Edits to a minibinder against a TerB family protein

The target was a TerB family tellurite resistance protein from Myxococcota.

Target sequence: MKALNRQVFLALATVAWADGQLAPDERDGILQAARSAGFDDADVDALSKSIEAPVSLSSLDLRKLSALDRVFVYAMAEWLARIDNQLDPKEQVALDELGAFLMLSERVRTKARDAVQEIARLPTGNRPDRFDLVGLRSLLEQRM

Starting binder sequence: MSREERLEEYYRRKLRALMKEAFSLEDLYLDAKEAFGEEGAKDVLRAYEEALERAIEIRERLFEAMERRRRRQ

Backbone model:
């Protein structure tokens, strides 16, 4: 998995905070994804503090994200929204806002959602600690 | 009506146009990648990324204009 910057995980937090709370499973999911992306303990700790309050999409700088990274961020947000329960309507609104902010067409958003669902149907795919984020990125790279 | 409101409307209209262009290039890139592979689609990818950069710049100007108008009150 390519090194991802802090902006990616802050974008995930915007969705996780959609209902005004950050669920423990969603917080743990964001931090675990950051560690899998190569964040050291100091960076994870700084990220943990940054997501203790809601994050504004307008504060994020997207210029450093490749086209594939934009799709991957959106796909991770789709995964995160399903990590701790059924999809909340407020989380769906936040996903729509994120997709628009990332400037992704509906065609691309549908491809990302389908890829997440394919990975989630694998034997351990519905567990937050077992979701194959590397496989998700590879699948998106093939189809995008 | 006001000059500030006209400037915001100009940026909104320009952003809408730039996003249509970017989405058209996105579709072209996806089709080119399927037909010719990543290497064969690299020029389209570059054009798409350039279109996105322009759209992002205009959106930033729109947000700045909206914020300036809000702060005047």

All structures and outcomes here were computed predictions, untested by experiment.

Mutant 1. With arginine in place of Glu49, leucine in place of Glu53 and valine in place of Ile56, all on its second helix, the binder was predicted to fall far short of its parent, the starting design. Glu53 had formed a salt bridge with target Arg63, Ile56 had rested against target Leu62, Arg63 and Met103, and Glu49 had been peripheral. The mutant could not be placed reliably, no single edit could be blamed, and all were dropped.

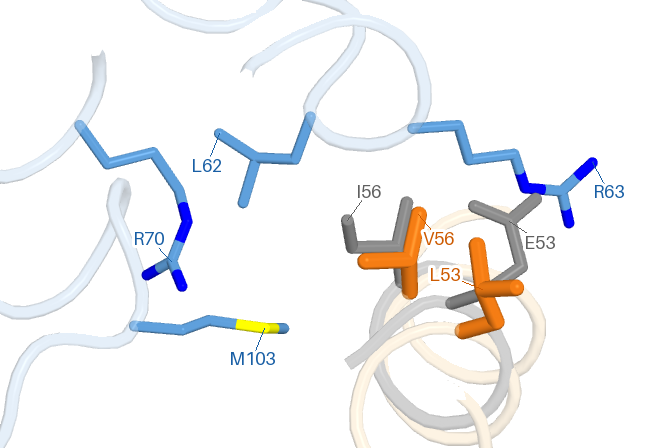
Valine in place of Ile56 and leucine in place of Glu53, with old side chains gray, new ones orange, and target Leu62, Arg63, Arg70 and Met103 blue. Only one of the repeated predictions is pictured each time, with dashes for its possible hydrogen bonds; the text follows the consensus of the predictions, so the two can differ.

Mutant 2. For asparagine in place of Phe23, glutamine in place of Asp27 and leucine in place of Lys33, on the first helix, predicted binding was far lower. Phe23 had covered target Met103 through Ser105, Asp27 had paired with target Arg107, and Lys33 had hydrogen-bonded to the target backbone at Glu141 and Met144. Removing the ring and the charges together probably left too little grip, and no dependable complex emerged. The parent stayed.

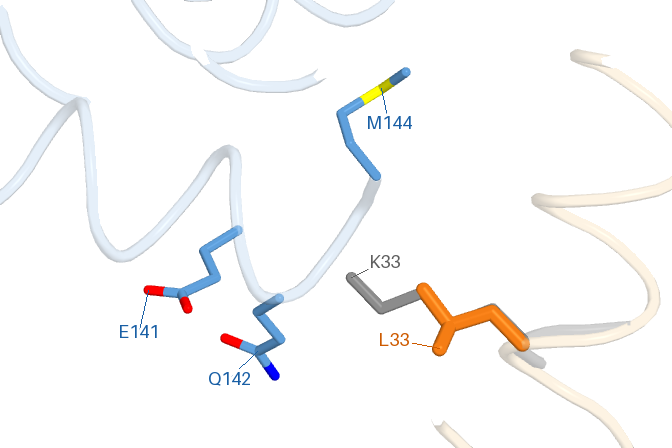
Leucine in place of Lys33, overlaid on the parent's pose, with target Glu141, Gln142 and Met144.

Mutant 3. The outcome of leucine in place of Arg59, on the second helix, was a large predicted loss of binding. The arginine had lain against target Phe101 and Met103 and hydrogen-bonded to the Phe101 backbone. Leucine's side chain cannot make that bond, which may be why the mutant found no convincing position. The edit was discarded.

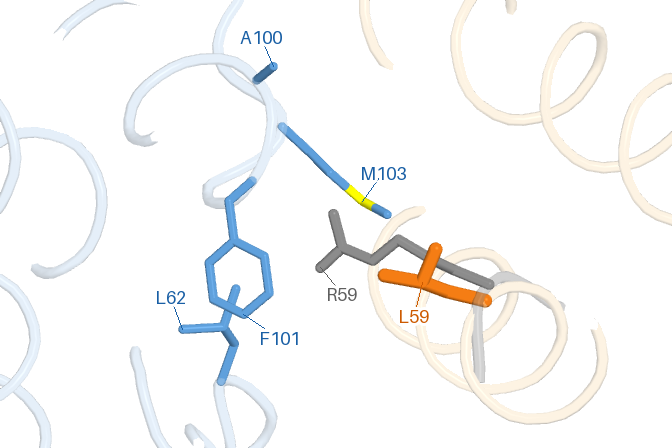
Leucine in place of Arg59, overlaid on the parent's pose, with target Leu62, Ala100, Phe101 and Met103.

Mutant 4. Isoleucine in place of Tyr48, on the second helix, was modelled as affinity-lowering. The tyrosine had reached target Ala67, whereas the shorter isoleucine made no lasting contact. The first helix also lost contacts, including the salt bridge from binder Asp31 to target Arg107, suggesting that the ring helped seat the whole binder. Tyr48 was kept.

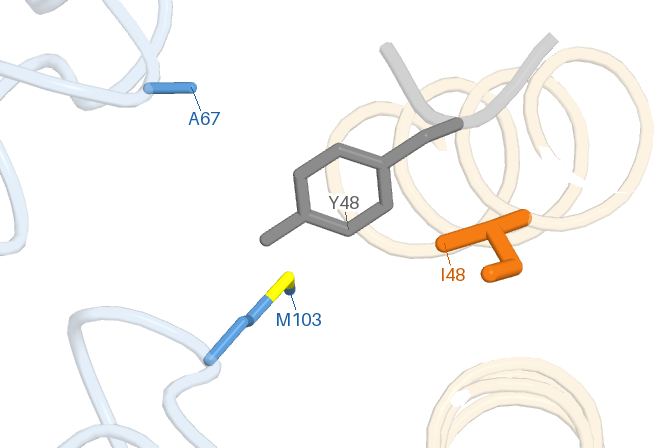
Isoleucine in place of Tyr48, with target Ala67 and Met103.

Mutant 5. With asparagine in place of Glu60, on the second helix, the binder was predicted to roughly match the parent. A salt bridge to target Arg63 dwindled to a glancing touch. Surface ion pairs often contribute little because water competes for the charges, and that may have applied here. The parent was unchanged.

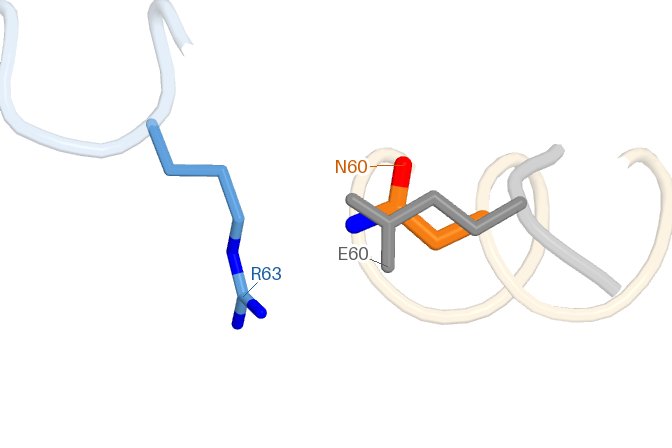
Asparagine in place of Glu60, with target Arg63.

Mutant 6. For leucine in place of Ala22, on the first helix, predicted binding was higher. Alanine had made no consistent contact, but leucine reached target Met103, joining binder Met19, Phe23, Leu52 and others around it. Fuller burial of that nonpolar side chain was the likely benefit. This mutant became the parent.

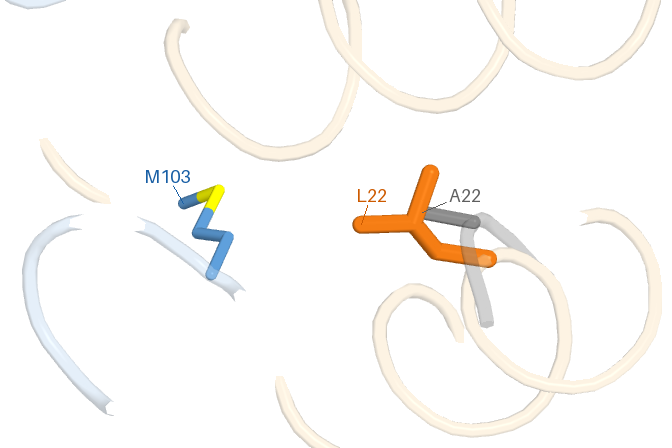
Leucine in place of Ala22, with target Met103.

Mutant 7. The outcome of lysine in place of Glu53, arginine in place of Ile56 and lysine in place of Arg59 was a large loss of computed binding. No trustworthy placement was found. Positions 53 and 56 had both contacted target Arg63, so positive charges there may have repelled it, and lysine may not have reproduced Arg59's bond to the backbone of target Phe101. These effects could not be separated, and the edits were dropped.

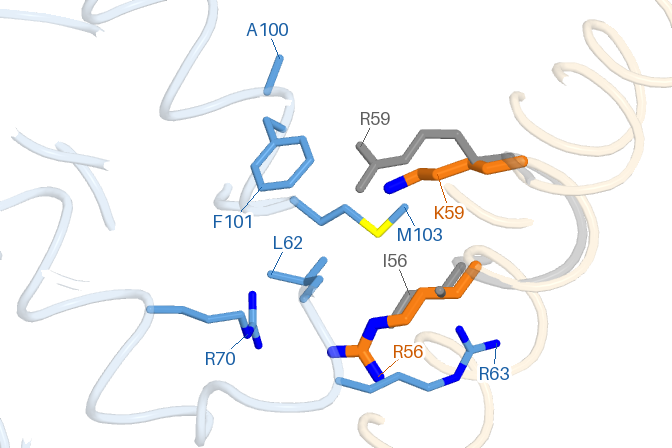
Lysine in place of Arg59 and arginine in place of Ile56, overlaid on the parent's pose, with target Leu62, Arg63, Phe101 and Met103.

Mutant 8. The combination of arginine in place of Met19, methionine in place of Ile56 and glutamine in place of Arg59 was predicted to be affinity-enhancing. Arg19 kept the first helix's contact with target Met103 and added a hydrogen bond to the backbone of target Ala100. Met56 stayed on target Leu62 and Arg63 but left Met103, while Gln59 preserved the backbone bond to target Phe101. Binder Phe63 gained contact with target Ser58 and Phe101, and packing against target Met144 was lost. No edit could be credited alone, and all three passed into the new parent.

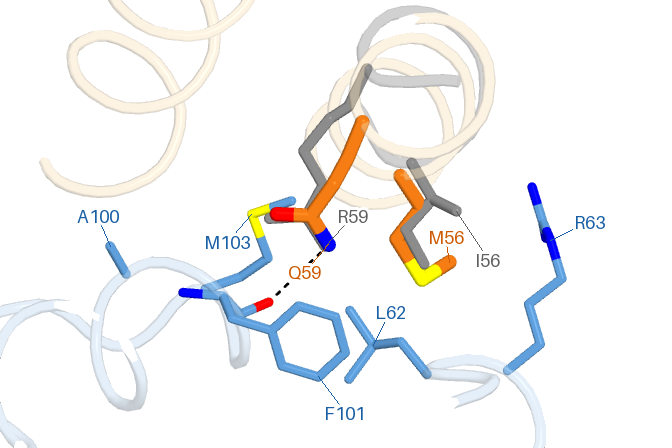
Glutamine in place of Arg59 and methionine in place of Ile56, with target Leu62, Arg63, Ala100, Phe101 and Met103.

Mutant 9. With serine in place of Arg19, glutamate in place of Leu22 and leucine in place of Gln59, the binder was predicted to underperform the parent badly. It adopted a different pose, with Leu59 against target Phe72 and Leu140. The edits had removed the side chains that bonded to target Ala100 and Phe101 and put a charge where leucine had covered target Met103, which together plausibly spoiled the original site. None was retained.

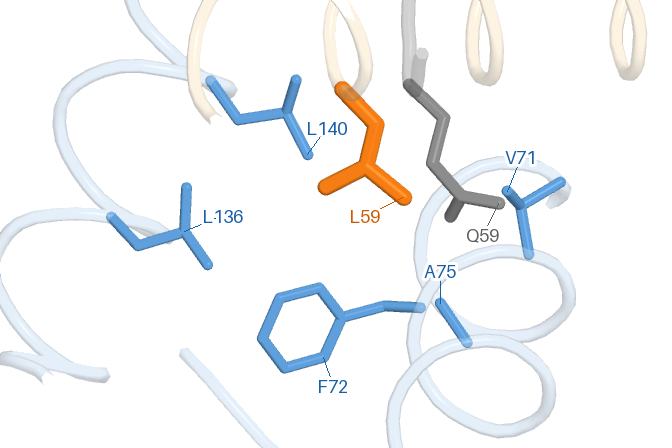
Leucine in place of Gln59, with the parent overlaid on the new pose, and target Val71, Phe72, Ala75, Leu136 and Leu140.

Mutant 10. For leucine in place of Phe63, on the second helix, predicted binding was about steady. Leucine lay against target Ser58 and Phe101 as the ring had, so this spot seemed to accept nonpolar bulk whether aromatic or not. The parent kept Phe63.

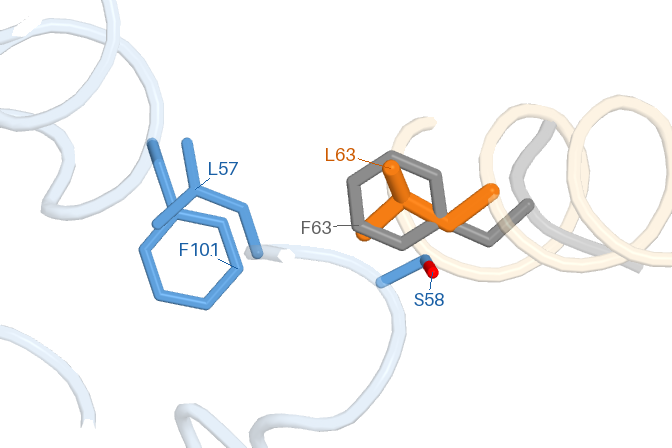
Leucine in place of Phe63, with target Leu57, Ser58 and Phe101.

Mutant 11. The outcome of isoleucine in place of Glu26, on the first helix, was a large predicted loss of binding. Isoleucine still touched target Val108 but gave up glutamate's hydrogen bonds to the backbone and side chain of target Ser105, probably leaving those loop groups poorly satisfied. New contacts from binder Asp27 to target Ser105 and Arg107, and from binder Leu30 to target Lys111, did not compensate. The edit was rejected.

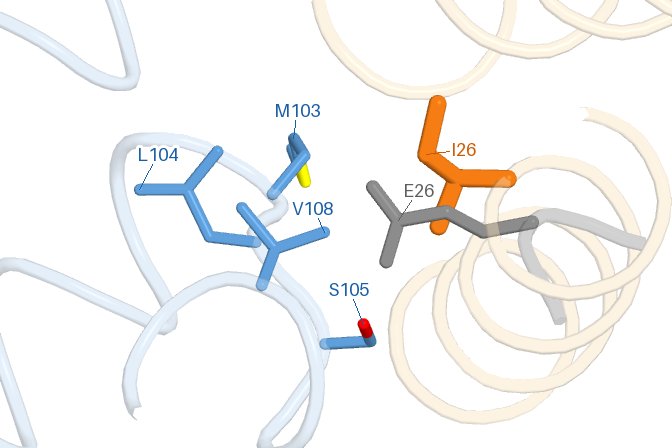
Isoleucine in place of Glu26, with target Met103, Leu104, Ser105 and Val108.

Mutant 12. Glutamine in place of Glu53 was modelled as roughly affinity-preserving. The salt bridge to target Arg63 disappeared and the neutral amide found no regular partner, suggesting that this ion pair, like Glu60's, was individually dispensable. The parent stayed.

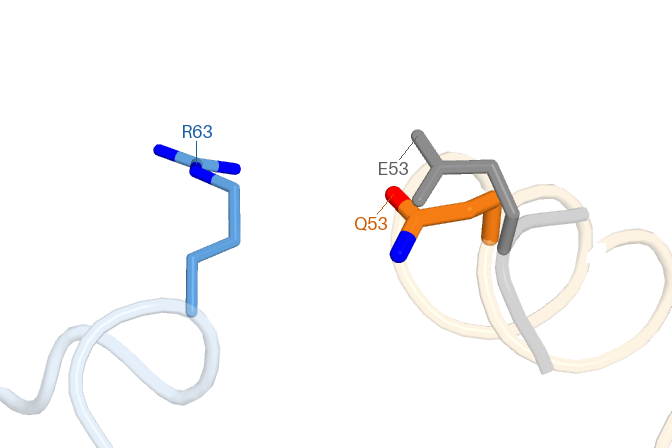
Glutamine in place of Glu53, with target Arg63.

Mutant 13. With proline in place of Glu53, tyrosine in place of Ala55 and glutamine in place of Glu60, the binder was predicted to fall far below the parent. No reliable complex was available to explain this. Proline may have distorted the second helix, tyrosine may have crowded target Met103 where alanine had fitted, and neither acidic partner of target Arg63 remained. The edits were dropped.

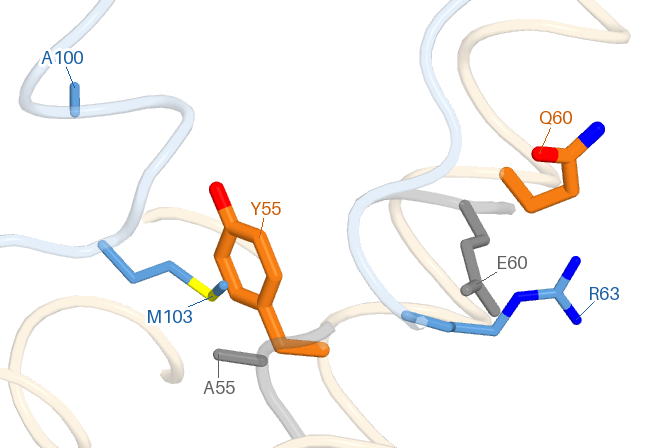
Tyrosine in place of Ala55 and glutamine in place of Glu60, with target Arg63, Ala100 and Met103.

Mutant 14. For serine in place of Glu53, computed binding was essentially steady. Target Arg63 lost this salt bridge and its contact with binder Met56, a further sign that it was a secondary part of the site. The parent kept Glu53.

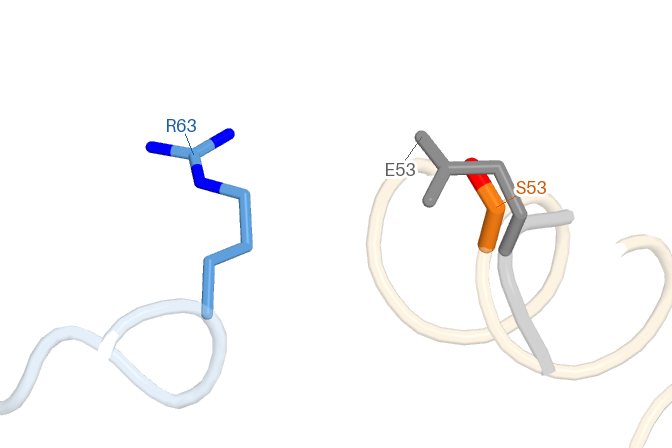
Serine in place of Glu53, with target Arg63.

Mutant 15. The outcome of leucine in place of Glu53 was no real change in predicted binding. Leucine only grazed target Arg63, where glutamate had paired with it, and was not adopted. This tolerance pointed toward the edits at 49 and 56, or the combination, as the trouble in mutant 1, although the parent had since changed.

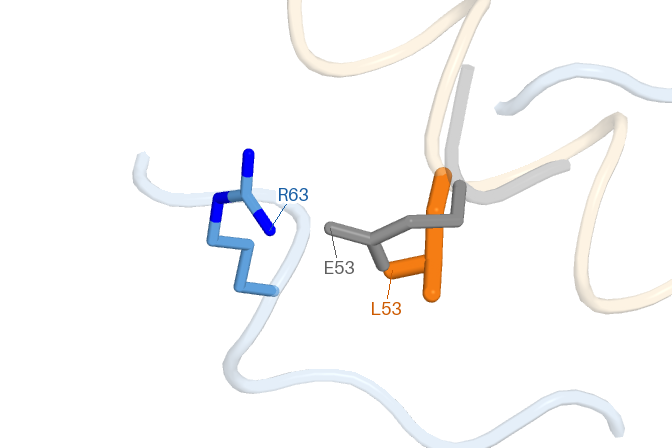
Leucine in place of Glu53, with target Arg63.

Mutant 16. Glutamine in place of Glu26 was predicted to be affinity-enhancing. It kept the hydrogen bonds to target Ser105 and the contact with target Val108. Binder Asp27 and Leu30 gained the same contacts as in mutant 11, so those alone could not explain the improvement. Shedding the charge may have helped only when hydrogen bonding to the serine survived. The edit was carried forward.

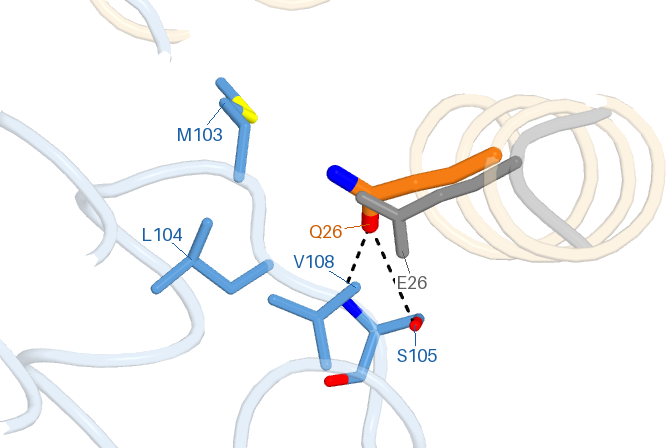
Glutamine in place of Glu26, with target Met103, Leu104, Ser105 and Val108.

Mutant 17. With glutamine in place of Arg19, glutamate in place of Asp27 and glutamate in place of Lys33, the binder was predicted to underperform the parent by a wide margin. Gln19 still bonded to the backbone of target Ala100, and Glu27 still engaged target Ser105 and Arg107. Glu33, however, lost lysine's bond to the backbone of target Met144, and binder Glu53 lost its salt bridge. These modest changes did not fully explain so large a drop, though the more negative net charge may have contributed. The parent stayed.

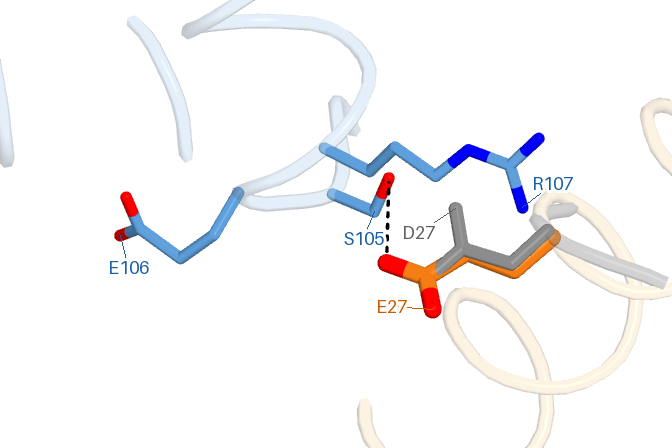
Glutamate in place of Asp27, with target Ser105, Glu106 and Arg107.

The best design overall was mutant 16, which differed from the start by Arg19, Leu22, Gln26, Met56 and Gln59. It was predicted to bind far better than the starting design, through a confidently modelled interface.

Final binder sequence: MSREERLEEYYRRKLRALRKELFSLQDLYLDAKEAFGEEGAKDVLRAYEEALERAMEIQERLFEAMERRRRRQ

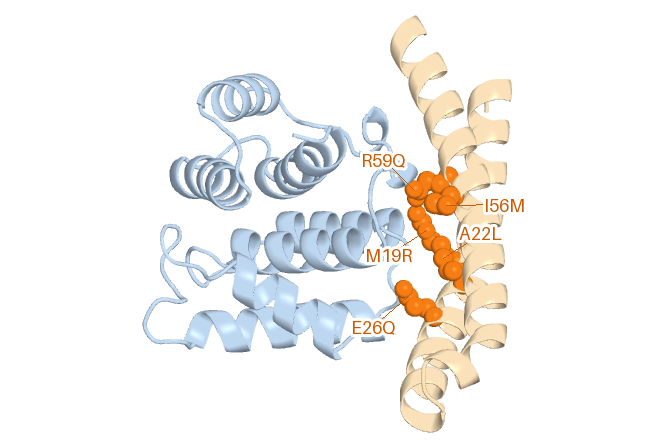
The whole final complex, with the target pale blue, the binder pale orange and side chains that differ from the start as orange spheres.

The predictions favored a binder that enclosed target Met103 in nonpolar surface and hydrogen-bonded to the chain on either side. Binder Leu22, Phe23, Leu52 and a small Ala55 lined that enclosure, though only Leu22 was tested alone. Around it, the predictions favored long polar side chains: glutamine at 26 for target Ser105, glutamine or arginine at 59 for the backbone of target Phe101 and, less certainly, arginine at 19 for target Ala100. Tyr48 was worth keeping on the binder, and the best design had nonpolar side chains at 56 and 63. Positions 53 and 60 could each give up their charge.

The predictions disfavored isoleucine at 26 or 48 and leucine at 59. Combined edits gave less specific warnings against charge at 22 or 56, bulk at 55, proline within the second helix and replacing Lys33.